Interviewer: The target is a DUF1330 domain-containing protein from Phyllobacteriaceae, possibly just one domain of it: MPAHVIIEVEVKDANLYEDYRHKLPPTMADFGGAAIARGFTELLEGETLMDRLSVIEFPDRQSALAWYSSPRVQALSEQRKAAANVTVRLVVTG

The starting binder is an antibody Fv: VH: EVQLVQSGAEVKKPGSSVKVSCKASGGIFRRYRHSWVRQAPGQGLEWMGAILLIFGTINYAQKFQGRVTITADESTSTAYMELSSLRSEDTAVYYCAREHPWYFALDYWGQGTLVTVSS VL: NFMLTQPHSVSESPGKTVTISCTRSSGDIRRDYAQWYQQRPGSAPTTVIYENSIRASGVPDRFSGSIDSSSNSASLTISGLKTEDEADYYCQSSDMRNGIWVFGGGTKLTVL

Structure prediction before any mutation:
Amino acid sequence: MPAHVIIEVEVKDANLYEDYRHKLPPTMADFGGAAIARGFTELLEGETLMDRLSVIEFPDRQSALAWYSSPRVQALSEQRKAAANVTVRLVVTG
Amino acid sequence: EVQLVQSGAEVKKPGSSVKVSCKASGGIFRRYRHSWVRQAPGQGLEWMGAILLIFGTINYAQKFQGRVTITADESTSTAYMELSSLRSEDTAVYYCAREHPWYFALDYWGQGTLVTVSS
Amino acid sequence: NFMLTQPHSVSESPGKTVTISCTRSSGDIRRDYAQWYQQRPGSAPTTVIYENSIRASGVPDRFSGSIDSSSNSASLTISGLKTEDEADYYCQSSDMRNGIWVFGGGTKLTVL
Repeated sequence: MPAHVIIEVEVKDANLYEDYRHKLPPTMADFGGAAIARGFTELLEGETLMDRLSVIEFPDRQSALAWYSSPRVQALSEQRKAAANVTVRLVVTG
Repeated sequence: EVQLVQSGAEVKKPGSSVKVSCKASGGIFRRYRHSWVRQAPGQGLEWMGAILLIFGTINYAQKFQGRVTITADESTSTAYMELSSLRSEDTAVYYCAREHPWYFALDYWGQGTLVTVSS
Repeated sequence: NFMLTQPHSVSESPGKTVTISCTRSSGDIRRDYAQWYQQRPGSAPTTVIYENSIRASGVPDRFSGSIDSSSNSASLTISGLKTEDEADYYCQSSDMRNGIWVFGGGTKLTVL
């Protein structure tokens, strides 16, 4: 079953964030991942400062977790944290 | 390898409709937004609209709303653009193009389809 | 909703540098990004720059893109001009909220 990772972002440093965004897509290919939605969000209800969202689809849950834990993704962690406040969630299905 | 291969040139009369096809290869078709862009002779590029099947979204440029219909068929990996009530000023080359999967840009273009509207 | 204004034509000598401007009439070009496309006569456009400054695969380093938020504009700069750079260049920007894309009127670059 396909698995989905949701990434929400509030940008702190625009230049660092754009550089990070450029480096992230190559990390997905080895795990069969691809972004299927990306953009700015419009808040319809609730509260959040996160105004950007990406949805990444992987072949299965194990591929998504392996991607997130991979050395390349983890090596980007310090730049990501300096560039933005980020929430990364894996969609859990029954 | 990504390729966008469009249907052949067409000659149409005013008041009729034309439907141009764009067969895509290289990737999972429903995951990519496909745009239609036209160019009249000696003129610039003009974005007409786009479709993204995975979310069922279709966007049209205001100028073409009511006359353009964009559809797609995932089973054949083909996008379609139909323009109705044709006029002589609709004579143009019609391109399909695929959005980059991560950046907000068109990254691959079809070869173009010449549509000539003449009486 | 908005217009992108480019000079109709620009020209410069081989080896020199040219800058093509693209001014957005409303909104914020920084947030909605700018792209640049090259079109040679009789050919489909090809992407040169996406998202302000990212060169497309195979595009030489002498092509660069930038934005100026204060004037709400984008620029394509081509250094070390070659005769093969002679083409029409289009900028494009978005209304991301509504999923709408807009092209500039295009600029004819002549290399003399």

Where do they meet?

Designer: All structures and outcomes here are computed, not measured. Numbering runs sequentially along each chain, and residues without a heavy-chain or light-chain label are the target's.

Heavy-chain CDR-H3 lies between a target helix and strand. Its backbone hydrogen-bonds to R38, while heavy-chain W102 rests against L24, P25, M28 and A35. Heavy-chain R30 and R31 form salt bridges with E57, and heavy-chain I54 and F55 cover I36. The light chain reaches E18, R21, H22, F40 and R52.

Interviewer: What happens with heavy-chain R31K and light-chain Y33L?

Designer: The modelled interface deteriorates, so the start remains the running best. The CDR-H1 arginine pairs with E57 and touches I36, and the CDR-L1 tyrosine hydrogen-bonds to E18 and R52. The mutant has no reliable pose, but leucine cannot make those bonds, and lysine keeps arginine's charge without its flat, branched tip.

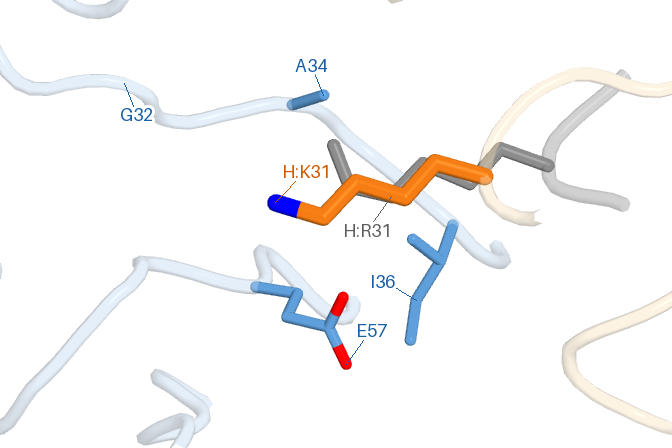
Heavy-chain R31K near I36 and E57, with the old side chain gray, the new one orange and target residues blue. In every panel, a dashed line is a polar contact in that particular model; the discussion ignores those that don't recur across predictions.

Interviewer: And light-chain I54Y with light-chain M96Q?

Designer: The modelled interface improves, and both swaps carry forward. In CDR-L2, tyrosine keeps isoleucine's contact with H22, perhaps suiting the histidine ring better. In CDR-L3, glutamine lies against F40 as methionine does. Elsewhere, heavy-chain W102 gains contacts with R21 and light-chain Y50 with H22, while heavy-chain R31 loses its packing against E57.

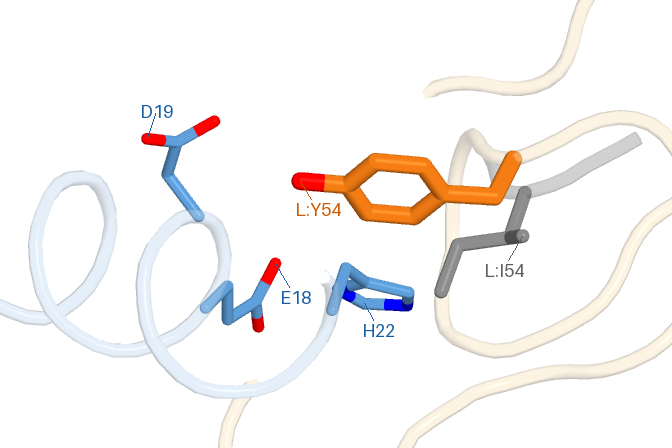
Light-chain I54Y beside E18, D19 and H22.

Interviewer: How about heavy-chain L53P and light-chain E51S?

Designer: This mutant is computed to be favorable and becomes the running best. The contacts do not explain why. Neither residue at the CDR-H2 position steadily touches the target, and the CDR-L2 serine gives up a salt bridge to R21 and a hydrogen bond to H22. Removing a negative charge that starts out near E18 may compensate.

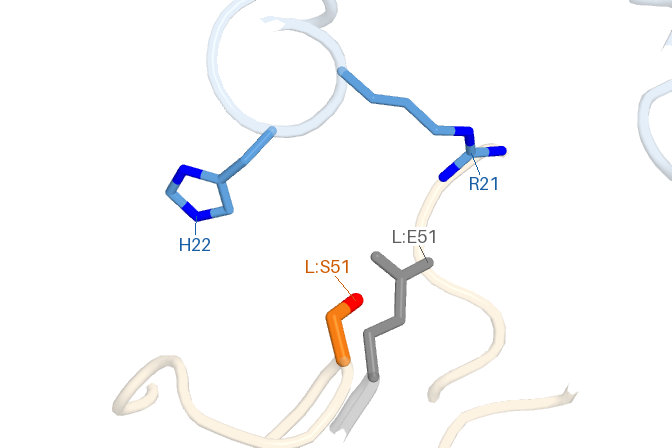
Light-chain E51S with R21 and H22.

Interviewer: What about heavy-chain Y103F and light-chain Y54F?

Designer: The modelled interface is about level, so the running best stays. Both rings still meet H22, and the CDR-H3 ring keeps P25 while losing its hydrogen bond to the H22 backbone. That suggests the rings matter more here than their hydroxyls.

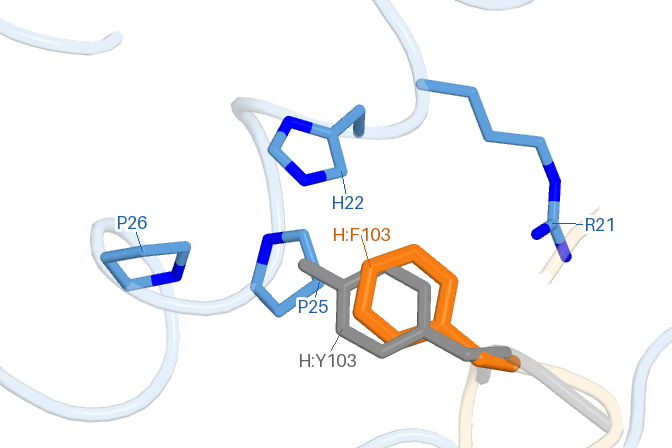
Heavy-chain Y103F near H22 and P25.

Interviewer: Heavy-chain R30L with light-chain R97K?

Designer: The modelled interface deteriorates sharply. These arginines, in CDR-H1 and CDR-L3, form salt bridges with E57 and E42 respectively. The mutant cannot be placed with confidence. Leucine cannot pair with an acid, a plausible cost, though the lysine may contribute too.

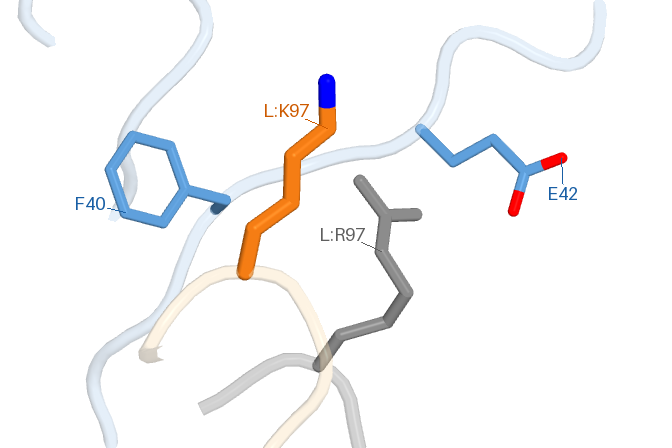
Light-chain R97K beside F40 and E42.

Interviewer: How do heavy-chain F104Y and light-chain Q96R fare?

Designer: They are computed to be strongly unfavorable. The CDR-H3 tyrosine keeps R38 and adds R21. The arginine still touches F40 but approaches R52, where like charges probably repel. Heavy-chain H100 also loses its backbone bond to R38, and light-chain R97 its bridge to E42.

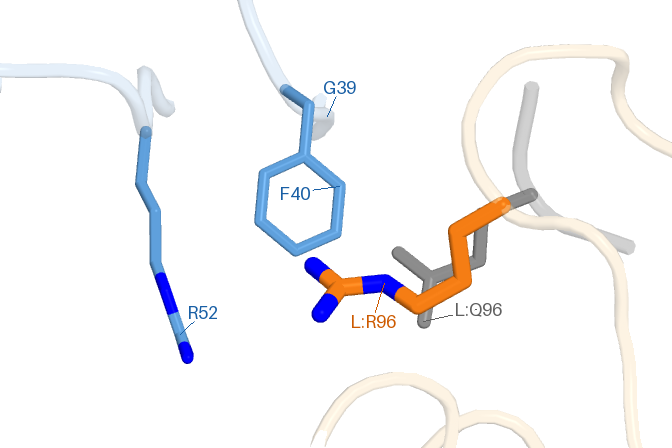
Light-chain Q96R with F40 and R52.

Interviewer: And heavy-chain P101D plus light-chain Y50H?

Designer: The modelled interface improves, making this the running best. In CDR-H3, aspartate keeps proline's contact with A35 and backbone bond to R38, then adds contact with A34 and a hydrogen bond to the A35 backbone. Heavy-chain H100 also gains P25. The framework histidine only grazes H22, which the tyrosine touches and hydrogen-bonds to. A closer fit along the strand may outweigh that loss, but neither swap is seen alone.

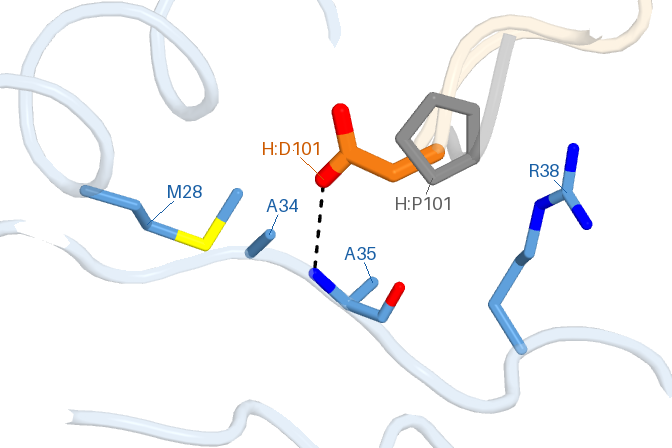
Heavy-chain P101D near A34, A35 and R38.

Interviewer: What do heavy-chain Y103D and F104Y do?

Designer: They are computed to be highly unfavorable, with no dependable pose. In the running best, heavy-chain Y103 lies against H22 and P25, and heavy-chain F104 against R38. A short, charged aspartate probably cannot replace a ring on that helix, although the neighboring swap clouds the comparison.

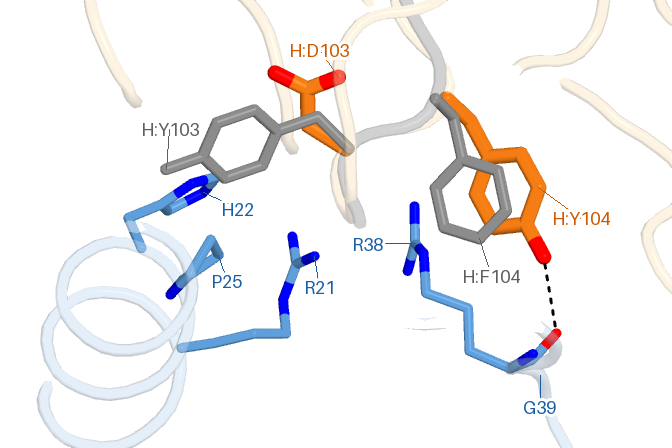
Heavy-chain Y103D and F104Y with H22, P25 and R38.

Interviewer: Heavy-chain R31N together with heavy-chain Y103H?

Designer: The modelled interface deteriorates greatly, and the mutant's placement is uncertain. The arginine bonds to the G32 backbone and pairs with E57, whereas asparagine lacks its reach and charge. Histidine is smaller and more polar than tyrosine, so it may cover H22 and P25 less well.

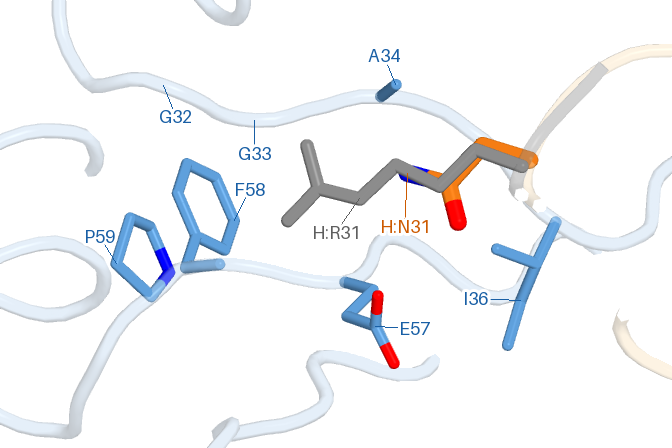
Heavy-chain R31N, overlaid on the earlier design's pose, near G32 and E57.

Interviewer: What comes of heavy-chain D101V and F104Q?

Designer: The pair is computed to be unfavorable. Valine lies along A35, I36 and A37 without aspartate's hydrogen bonds. Glutamine keeps the contact with R38 and adds hydrogen bonds to it, yet heavy-chain H100 and Y103 lose their backbone bonds there. The new bonds apparently do not repay the loop's lost grip.

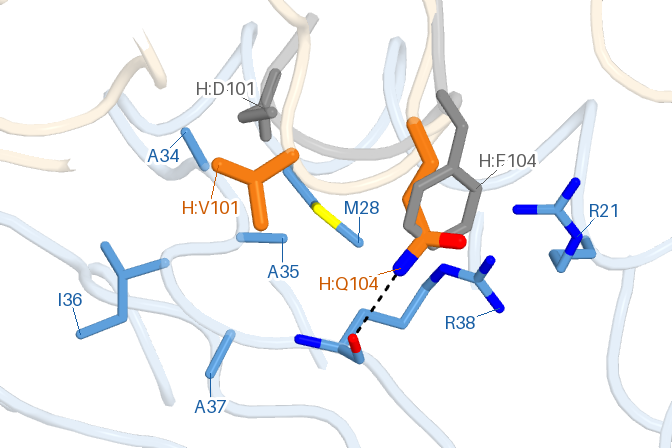
Heavy-chain D101V and F104Q along A35, I36, A37 and R38.

Interviewer: And heavy-chain L52V with light-chain Y54R?

Designer: Here the modelled interface deteriorates severely, leaving no trustworthy pose. The CDR-H2 leucine only brushes I36, while the tyrosine rests on H22 and bonds to the D19 backbone. Losing that ring seems the likelier cause.

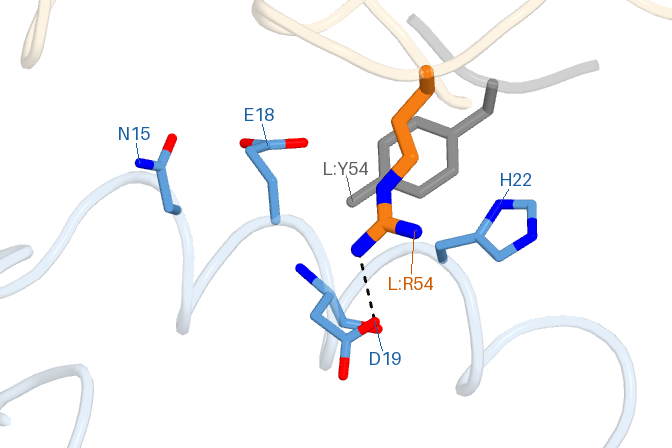
Light-chain Y54R near E18, D19 and H22.

Interviewer: How about heavy-chain R31Y and light-chain R31E?

Designer: That mutant is computed to be very unfavorable. Tyrosine touches A34 and I36 but trades the E57 salt bridge for a hydrogen bond. The CDR-L1 glutamate keeps contact with F40. The binder shifts, heavy-chain R30 loses its own bridge to E57, and heavy-chain H100 loses P25 and its bond to R38.

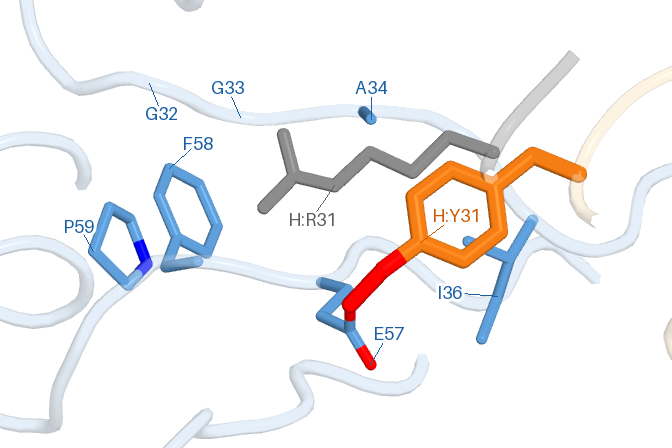
Heavy-chain R31Y with A34, I36 and E57.

Interviewer: Light-chain R30K and R31F?

Designer: The modelled interface deteriorates. In CDR-L1, lysine finds a hydrogen bond to N15 where arginine has no steady partner, but phenylalanine meets A14 instead of F40. Light-chain R97 also loses its bridge to E42, so the hold around F40 seems to loosen.

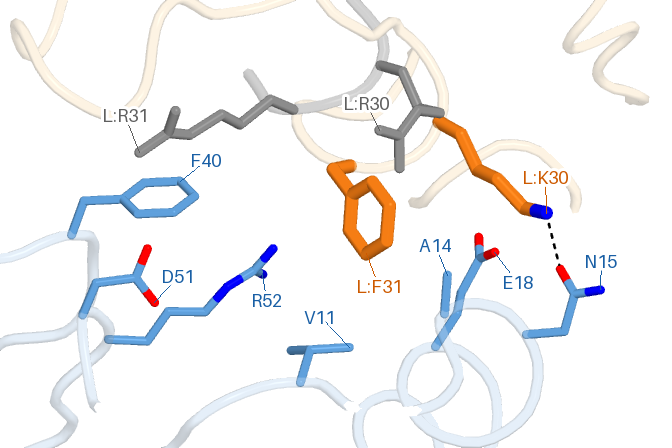
Light-chain R30K and R31F near A14, N15 and F40.

Interviewer: What about heavy-chain Y103V with light-chain Y33W?

Designer: These swaps are computed to be heavily unfavorable, and no convincing pose emerges. Valine probably cannot span H22 and P25 as tyrosine does. Tryptophan is bulkier than the light-chain tyrosine and lacks the hydroxyl suited to bonding with E18.

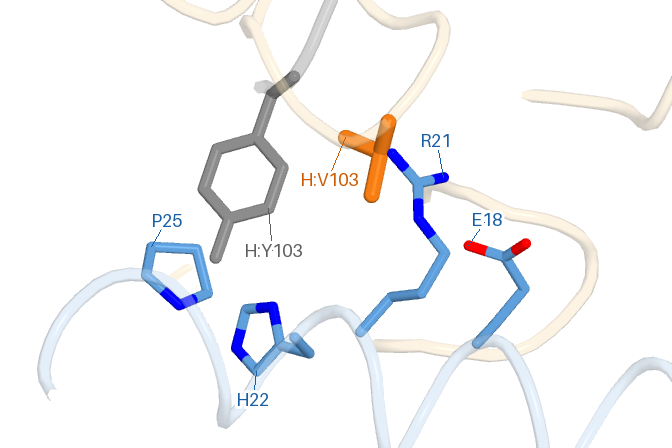
Heavy-chain Y103V beside H22 and P25.

Interviewer: And heavy-chain F104L with light-chain R31F?

Designer: The modelled interface deteriorates by a wide margin. Leucine scarcely reaches R38, and the light-chain phenylalanine again exchanges F40 for A14. An aromatic face suits arginine's flat, charged group, so losing the heavy-chain ring may be part of the cost.

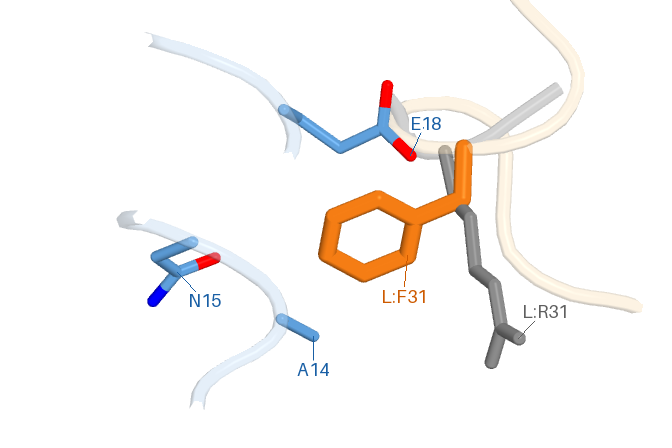
Light-chain R31F near A14, N15 and E18, with the old binder overlaid on the new pose.

Interviewer: How do heavy-chain R31Y and D101S turn out?

Designer: Together they are computed to be strongly unfavorable. Tyrosine again only hydrogen-bonds to E57, and heavy-chain R30 again loses its salt bridge, suggesting the two arginines work together. Serine retains the backbone bond to R38 but gives up A34 and A35.

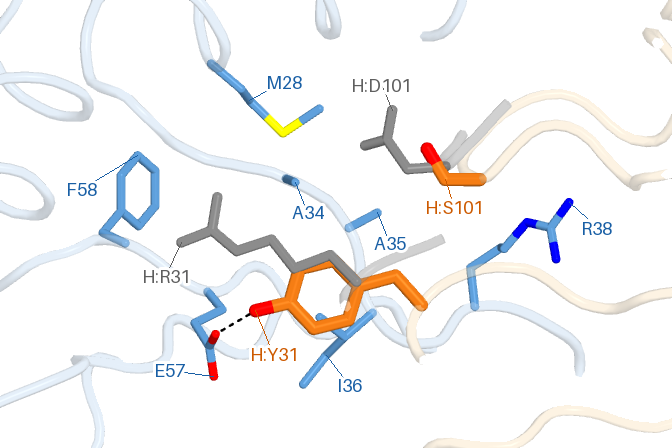
Heavy-chain R31Y and D101S with A34, A35, R38 and E57.

Interviewer: Heavy-chain F55M and F104M?

Designer: The modelled interface deteriorates steeply. In CDR-H2, methionine nearly loses the I36 contact that phenylalanine makes. In CDR-H3, methionine still lies against R38. Flexible chains may be poor substitutes for broad, rigid rings, even where a contact survives.

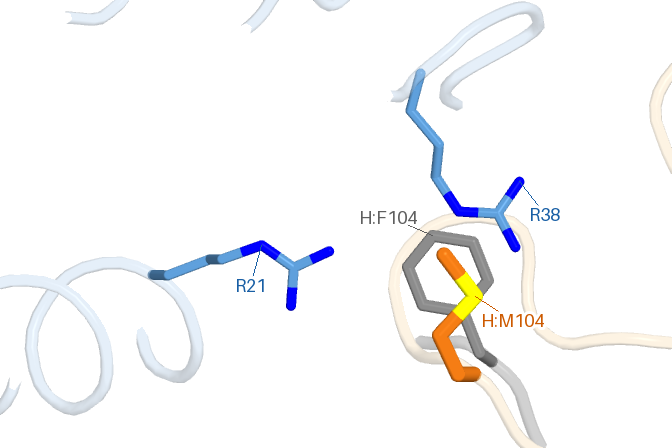
Heavy-chain F104M beside R21 and R38.

Interviewer: What happens with heavy-chain D101P and F104Y?

Designer: The mutant is computed to be unfavorable, so the running best holds. Restoring proline keeps the backbone bond to R38 but drops A34 and A35, while tyrosine meets R38 as phenylalanine does. This fits a useful role for aspartate, though the added hydroxyl could also be costly.

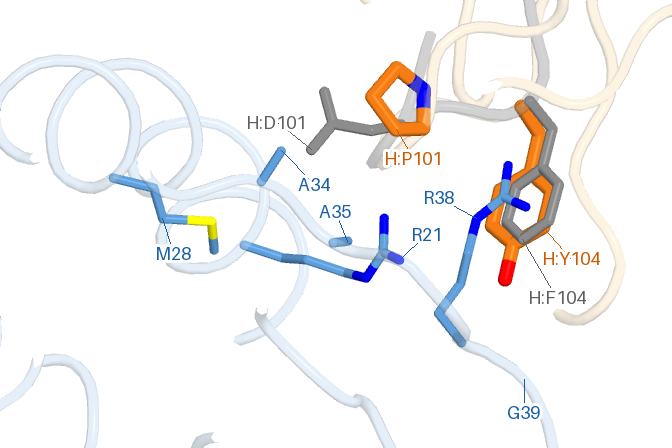
Heavy-chain D101P and F104Y near A34, A35 and R38.

Interviewer: Which design is best overall?

Designer: The one carrying heavy-chain L53P and P101D with light-chain Y50H, E51S, I54Y and M96Q. Its modelled interface improves greatly on the start, though it is predicted with only moderate confidence.

Its sequence is: VH: EVQLVQSGAEVKKPGSSVKVSCKASGGIFRRYRHSWVRQAPGQGLEWMGAILPIFGTINYAQKFQGRVTITADESTSTAYMELSSLRSEDTAVYYCAREHDWYFALDYWGQGTLVTVSS VL: NFMLTQPHSVSESPGKTVTISCTRSSGDIRRDYAQWYQQRPGSAPTTVIHSNSYRASGVPDRFSGSIDSSSNSASLTISGLKTEDEADYYCQSSDQRNGIWVFGGGTKLTVL

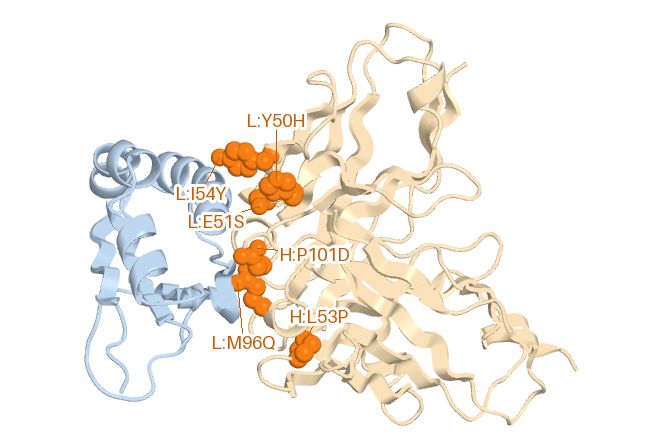
The whole final complex, with the target pale blue, the binder pale orange and side chains that differ from the start as orange spheres.

Interviewer: So what does this target want from a binder?

Designer: Every swap comes paired, so single-position preferences are inferences. The predictions favor a CDR-H3 whose backbone holds R38, with heavy-chain W102 against the hydrophobic L24, P25, M28 and A35. Around it they favor aspartate at heavy-chain 101 by A34 and A35, tyrosine or phenylalanine at heavy-chain 103 over H22 and P25, and phenylalanine at heavy-chain 104 against R38.

Farther out, they favor arginines at heavy-chain 30 and 31 for E57, at light-chain 97 for E42, and at light-chain 31 beside F40. Rings suit heavy-chain 55 on I36 and light-chain 54 on H22, with tyrosine at light-chain 33 for E18. They disfavor trading those rings for aliphatic or charged side chains, giving up the E57 salt bridges, putting positive charge near R52, and gaining new contacts at the expense of the backbone bonds to R38.